The target is a GNAT family N-acetyltransferase from Aerococcaceae.

Target sequence: MLIRSKNKNEKIVLGLLSYTYDDNVKSEVLKELLETYRNDDKREIYLYKDEASGNYVGVMAVEHNQSSVTKNEEELSIHDNIMIQRVAVIPSFRNEGIGYGLYSDLRELYPDATIIGTTTNETVDLVSKWAQQYNDEHEND

Starting minibinder sequence: DFEFLDKLNLSEKQKKILAKKVKKLIEKVKKERPEIKDFTSVDVEKTKSKKTYLHATGVTEDGDRIPGAIIMQFDKKDLDEEEN

This is the structural model for those sequences.
Amino acid sequence: MLIRSKNKNEKIVLGLLSYTYDDNVKSEVLKELLETYRNDDKREIYLYKDEASGNYVGVMAVEHNQSSVTKNEEELSIHDNIMIQRVAVIPSFRNEGIGYGLYSDLRELYPDATIIGTTTNETVDLVSKWAQQYNDEHEND
Amino acid sequence: DFEFLDKLNLSEKQKKILAKKVKKLIEKVKKERPEIKDFTSVDVEKTKSKKTYLHATGVTEDGDRIPGAIIMQFDKKDLDEEEN
């Protein structure tokens, strides 16, 4: 279940964000990262709560943007676009579909928005895979 | 350019029409935004509201990437030829 993070959950959020790094990361770096998200109205951090354990087992950091969308090659409109910048799942819960669960829950929360990854944090391939999985599950639409 | 088409459940005719629409849009965007030299990372997504979007990442001459430089909405029915 996807939950917007709050200031009272800072230690949990920092712990989960540390899993988005390949190496051990200093707490100062994590706190700076968190402050970047807290100080920007367009940026959000979501937590994934495992209902069976009641624990937070995943994190997703996003940026909400507006982008131009074309229809019929010439029509332009402004559209909500969500960039998934960071995703992590704690090791003991990996390979249980939680990454896709984060993506799918984000789709439910923002039913009209487009969703992309970023090349900077290499989420493009994950989002592409999750988008294809979502497309396959909804092919009959 | 055509790699993304293999990810879609489209007829060969529909693929051809979509490729033409995407090519036309790429040329328009290159004209309007001359800093963009090429496009990469073309993906398709469906929203919960059942709308379909194509995404392409722009690339500048310096190699900088611009995610979402093209976002195109399309419906599968727009890929059928109209009968005159």

Every structure and every change in binding described here is a computational prediction, and none has been checked by measurement.

Trial 1 makes two loop replacements in the binder, S41N and G68N, and predicted affinity rises. S41 has no lasting contact with the target, whereas N41 rests against target V124. G68 only grazes target I116, while N68 supplies an amide that hydrogen bonds to target N81. Elsewhere, binder K7 comes to lie against target Q132, and binder D75 forms a salt bridge with target K71. Both asparagines plausibly help by reaching farther than the small residues they replace, though their effects cannot be separated. This design becomes the parent, the best so far and the base for further replacements.

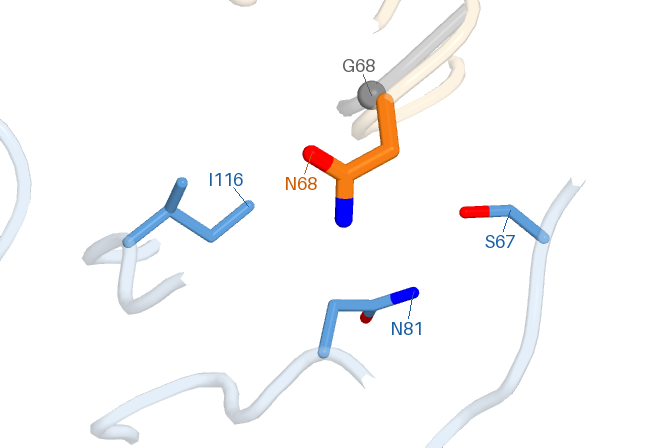
G68N near target S67, N81 and I116, with the old side chain in gray, the new one in orange and target residues in blue. These views use one predicted model apiece and draw its polar contacts as dashes; a bond that most other predictions lack is treated as absent in the text.

Trial 2 combines N41I, K46T and N68G, and it scores below the parent. I41 loses the contact with target V124, and G68 gives up the hydrogen bond to target N81. In strand 2, T46 keeps the backbone hydrogen bond to target N135, but nearby binder S49 loses its bonds to target P111. Removing the two asparagines may explain the decline, although K46T could contribute.

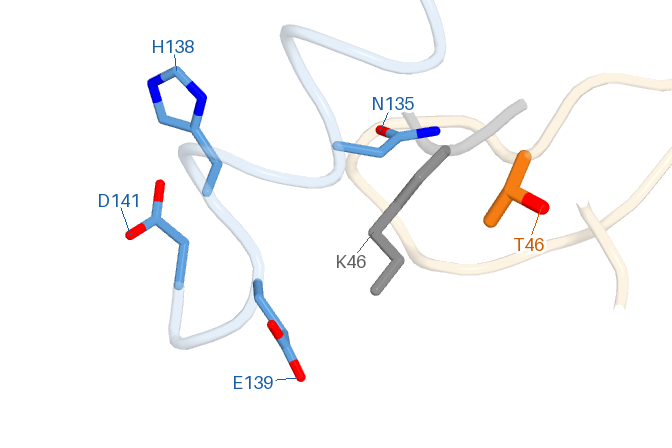
K46T with target N135, H138, E139 and D141.

In trial 3, the replacements are K7V, K24Y and N68I, and predicted binding is greatly reduced. The variant has no reliable placement on the target, so only the parent's contacts can guide us. There, K7 in helix 1 touches target Q132, K24 in helix 2 forms a salt bridge with target E73, and N68 bonds to target N81. More hydrophobic side chains may suit these polar partners poorly.

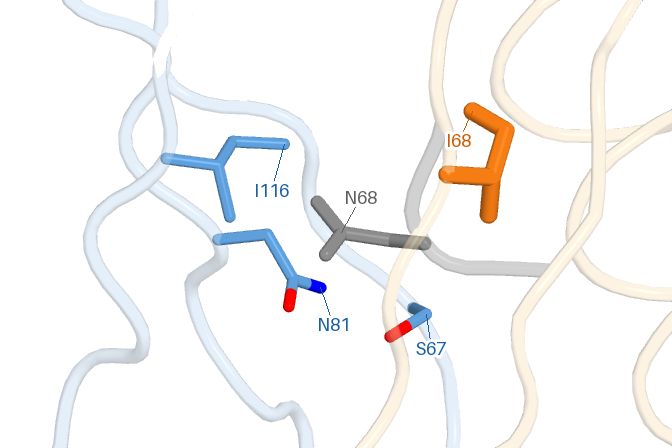
N68I beside target S67, N81 and I116.

Trial 4 tests R65M in strand 4, and predicted binding is essentially unchanged. Arginine and methionine both just brush target T119, which suggests that the positive charge adds little here. The parent keeps R65.

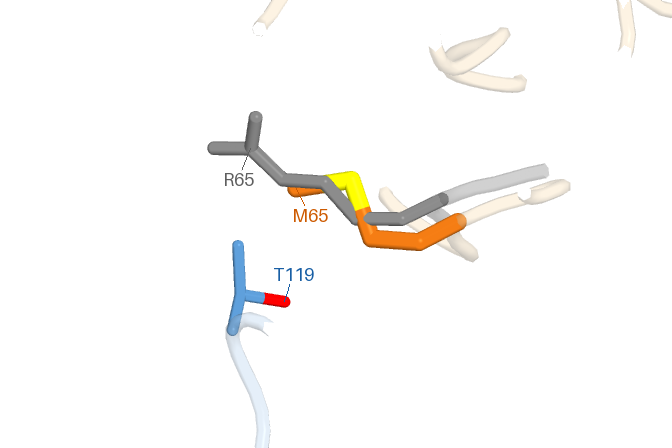
R65M next to target T119.

Trial 5 reverses a charge in helix 2 with K16E, and the design ranks better. Neither residue makes a persistent contact with the target. Binder T57 does gain packing against target T119, but the contacts do not show how the replacement would cause this. E16 is carried forward with N41 and N68 in the new parent.

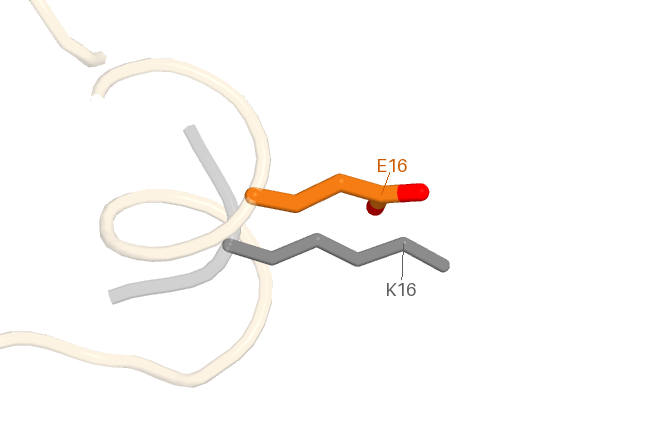
K16E, with no target residue close enough to be drawn.

With I26M and E45Q in trial 6, predicted affinity falls steeply. Position 26, in helix 2, has no stable target contact before or after. E45, in strand 2, forms a salt bridge with target R107, lies against target T114 and hydrogen bonds to the backbone of target I115. Neutral Q45 keeps the latter contacts but loses the salt bridge. Hydrogen bonds from binder N9, D43 and K46 to target E139, S128 and N135, respectively, also disappear. The lost charge is a likely cause, though I26M may play a part.

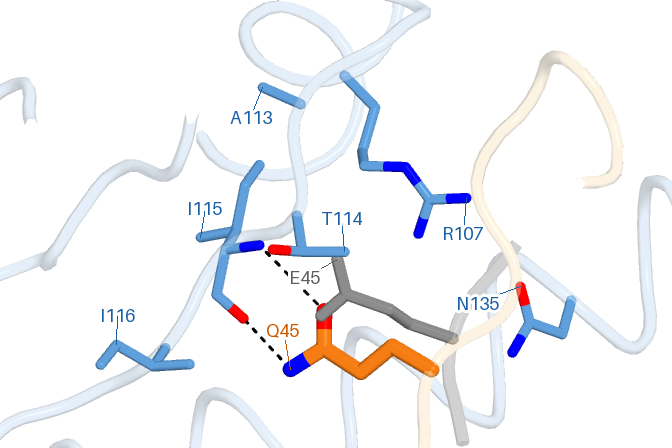
E45Q among target R107, T114, I115 and N135.

Trial 7 makes the single loop replacement K48V, which scores far below the parent. K48 lies along target E108 and P111, pairing its charge with the glutamate and bonding backbone to backbone with the proline. With valine, no dependable complex is predicted. A short, branched, neutral side chain probably lacks both the reach and the charge that hold this loop in place.

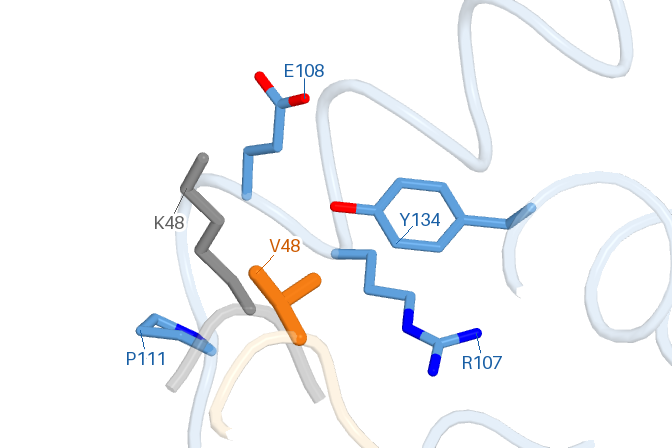
K48V with target R107, E108, P111 and Y134.

Trial 8 introduces V59K, N68G and Q73P, and the result ranks far worse. Its position on the target is uncertain. In the parent, V59 in strand 3 has no regular target partner, N68 bonds to target N81, and Q73 in strand 5 touches target K71 and pairs its backbone with target T70. Proline lacks a backbone amide hydrogen and tends to disrupt strands, so Q73P is a reasonable suspect, but it is not tested alone.

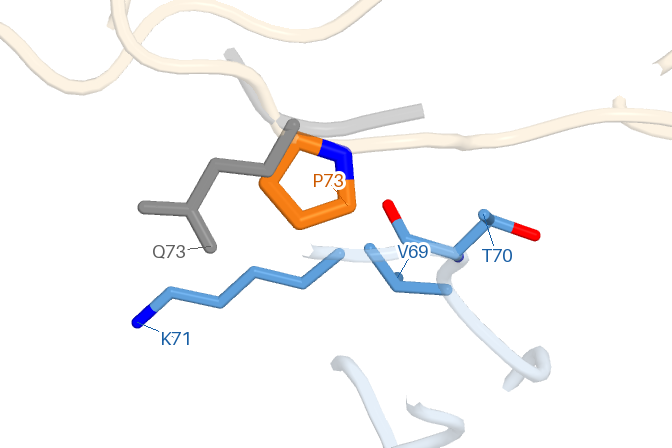
Q73P laid onto the parent's pose, near target V69, T70 and K71.

For trial 9, N9W, E45K and K46M are made together, and predicted binding is sharply reduced. No convincing bound arrangement emerges. The parent uses loop residue N9 to hydrogen bond to target E139, and K46 to bond to target R107, N135 and E139. Some of these bonds may be lost, and K45 would put a positive charge beside target R107, likely turning attraction into repulsion.

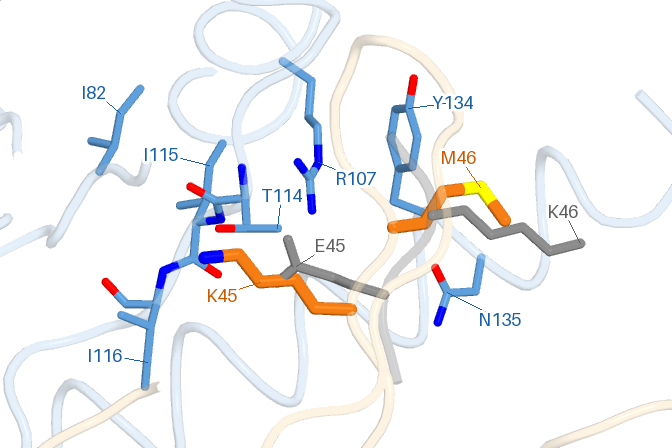
E45K and K46M laid onto the parent's pose, with target R107, T114, I115 and N135.

Trial 10 joins E45Q, T47Y and Y53I, and predicted affinity falls a long way. The binder can no longer be placed with confidence. In the parent, T47 in strand 2 bonds to the backbone of target P111 and touches target D112, while Y53 in strand 3 covers target V69, H79 and T114. Crowding at 47 and the loss of a broad ring at 53 could each add to the loss of the charge at 45.

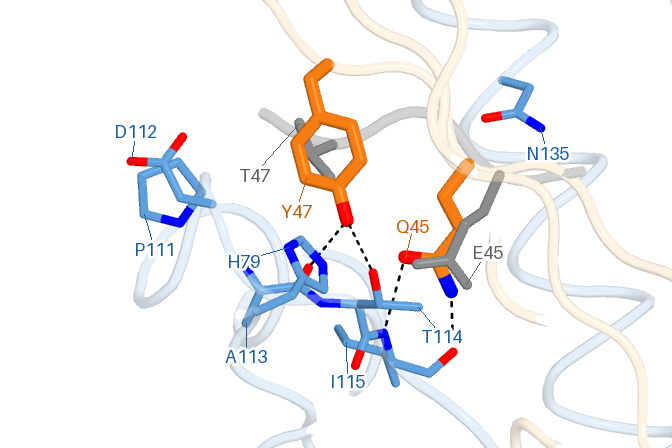
E45Q and T47Y near target H79, P111, D112, T114 and I115.

Trial 11, with K28Y, K48E and N68F, ranks far worse than the parent. Again the bound geometry is unresolved. K28 in helix 2 only skims target E73, but the other positions have clear polar partners. E48 would face the like charge of target E108, and the ring of F68 cannot reproduce the hydrogen bond to target N81. This agrees with K48V, without singling out position 48.

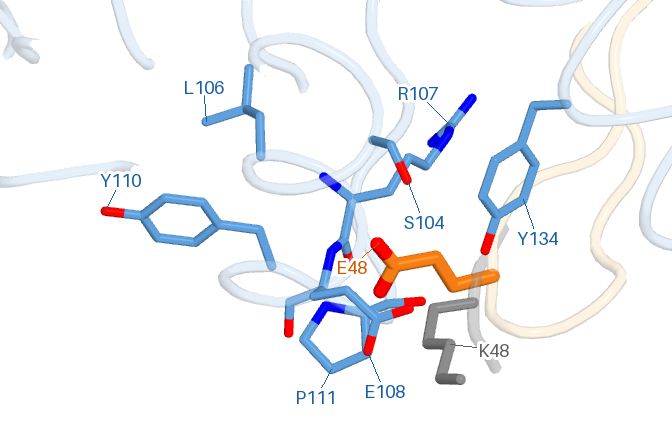
K48E laid onto the parent's pose, beside target R107, E108, P111 and Y134.

In trial 12, I71Y enlarges a side chain in strand 5, and the design scores far below the parent. I71 sits against target V69 and pairs its backbone with target T70. Y71 keeps both contacts, reaches target S67 and H79, and hydrogen bonds to target T114. However, binder K7, N9 and L25 lose their contacts with target Q132, E139 and T70, respectively. The larger ring may shift the whole binder, so a local gain in contacts should be weighed against losses elsewhere.

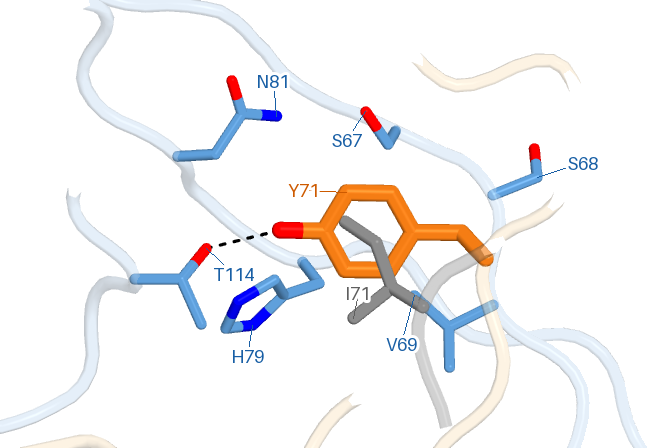
I71Y among target S67, V69, H79 and T114.

Trial 13 tests E45Q alone, and predicted binding is strongly reduced. Q45 packs against target T114, I115 and A131 and keeps its bond to the I115 backbone, but the salt bridge to target R107 is gone. Binder N41, Y53 and H55 gain hydrogen bonds, while N9, K46 and T47 lose some. In this parent, E45Q is enough to cause a large decline, probably because nothing takes over the link to target R107.

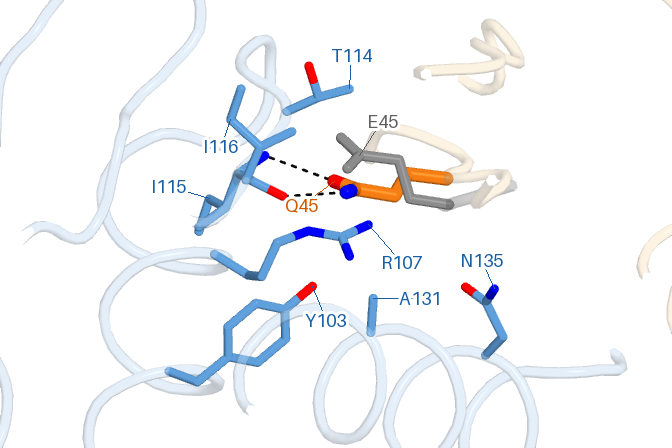
E45Q with target R107, T114, I115 and A131.

Trial 14 pairs K23E with E45Q and ranks far worse. Position 23, in helix 2, makes no sustained target contact with either charge. Q45 again lacks the link to target R107, and binder N9, K46 and T47 lose the same bonds as in trial 13. K23E offers no evident compensation.

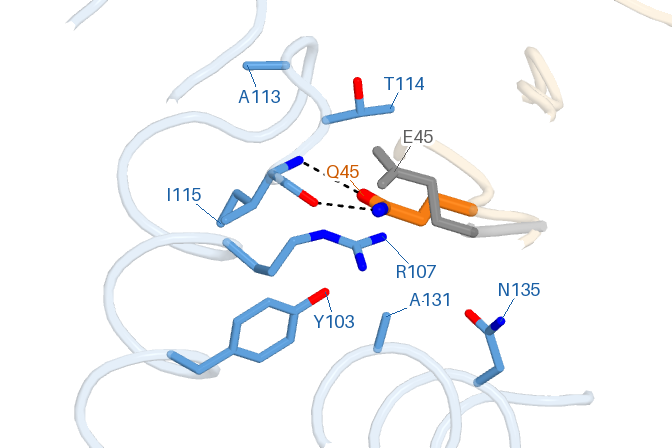
E45Q near target R107, T114, A131 and N135.

When trial 15 combines V42I and E45Q, predicted affinity falls sharply. Neither valine nor isoleucine at loop position 42 engages the target consistently. Q45 touches target T114 and A131 and bonds to the backbone of target I115, but not to target R107. A new hydrogen bond from binder K28 to the backbone of target E73 apparently does not make up the difference.

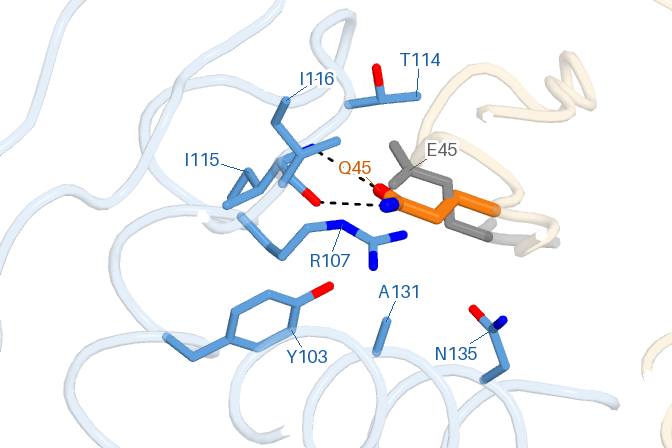
E45Q beside target Y103, R107, T114, I115 and A131.

Trial 16 makes D43L and E45D in strand 2, and it scores below the parent. The shorter D45 preserves the glutamate's contacts, including the salt bridge to target R107. L43 exchanges a hydrogen bond to target S128 for packing against target I116. Binder T47 and K48 gain contacts, while K7, N9 and N41 lose theirs. The retained salt bridge may be why the decline is milder than with E45Q alone, but either replacement could be responsible for it.

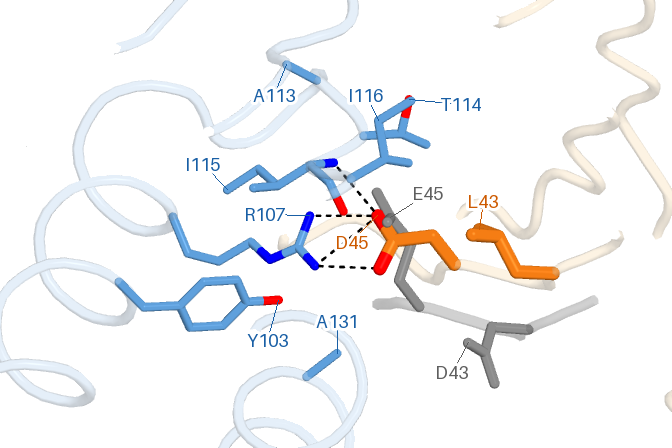
E45D and D43L with target R107, T114, I115 and I116.

Trial 17 brings together N41E, E45H and H55K, and predicted binding is heavily reduced. The variant finds no well-defined seat on the target. In the parent, N41 rests on target V124, and H55 in strand 3 lightly touches target I115 and I116. Charges beside these nonpolar residues may be costly, and histidine cannot offer target R107 a negative partner.

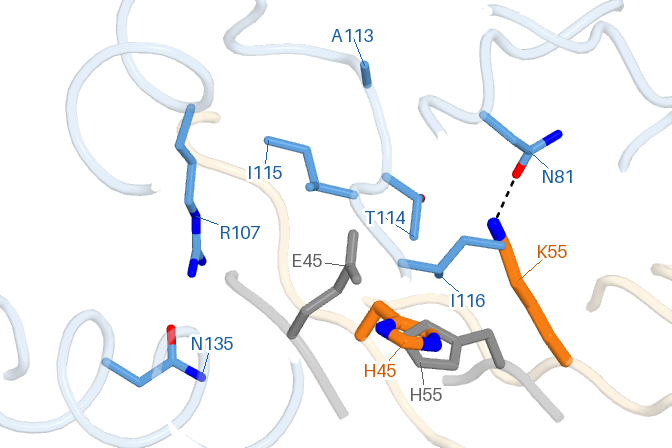
E45H and H55K near target N81, R107, T114, I115 and I116.

Trial 18 combines K24Q, V42I and E45Q, and it scores above the parent. Q24 gives up the salt bridge to target E73 and now only grazes it, while I42 still has no lasting target contact. This time Q45 hydrogen bonds to target R107, packs against target T114 and I115, and keeps its bond to the I115 backbone. Binder K7 gains a hydrogen bond to target S128 and binder I71 reaches target H79, although the backbone bonds from binder V44 to target N135 and from binder K46 to target R107 are lost.

Only K24Q separates this design from trial 15, so it makes the difference in the presence of I42 and Q45. Releasing target E73 may let the binder settle where glutamine can reach target R107, but the contacts do not establish this, and K24Q is never tested alone. All three replacements are kept.

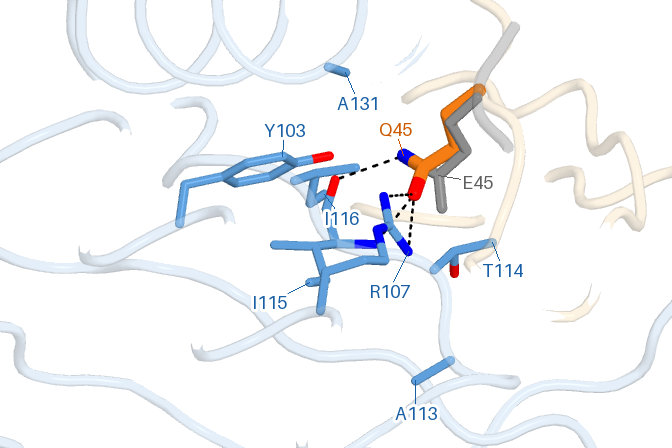
E45Q among target R107, A113, T114, I115 and I116.

The design from trial 18 is the best overall. It carries K16E, K24Q, S41N, V42I, E45Q and G68N, ranks far better than the start, and has a confidently predicted interface.

Final sequence: DFEFLDKLNLSEKQKEILAKKVKQLIEKVKKERPEIKDFTNIDVQKTKSKKTYLHATGVTEDGDRIPNAIIMQFDKKDLDEEEN

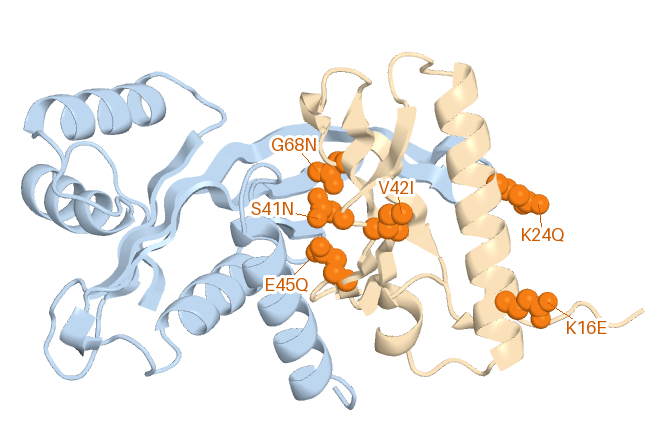
The whole final complex, with the target in pale blue, the binder in pale orange and side chains that differ from the start as orange spheres.

Against this target, the predictions favor a binder held by backbone pairing and well-matched polar side chains. Binder positions 71 and 73 pair with target T70, and positions 48 and 49 with target P111. The long, positive K48, facing target E108, is strongly preferred to valine. Position 45 does best when it engages target R107, through glutamate's charge or through glutamine's hydrogen bond, which appears only alongside Q24 and I42. Asparagines at 41 and 68 are favored as a pair, meeting target V124 and N81. Binder Y53 and I71 cover the patch around target V69 and H79, with the smaller aliphatic side chain preferred to tyrosine at 71. Glutamate is favored at 16 despite having no direct partner, and position 65 accepts arginine or methionine.

The predictions argue against shortening and neutralizing 48, putting a bulky ring at 71, or leaving target R107 without a partner at 45. With less certainty, because these replacements come only in combinations, they also disfavor lysine or histidine at 45, an acid at 48, hydrophobic side chains or glycine at 68, and proline in the paired strand at 73.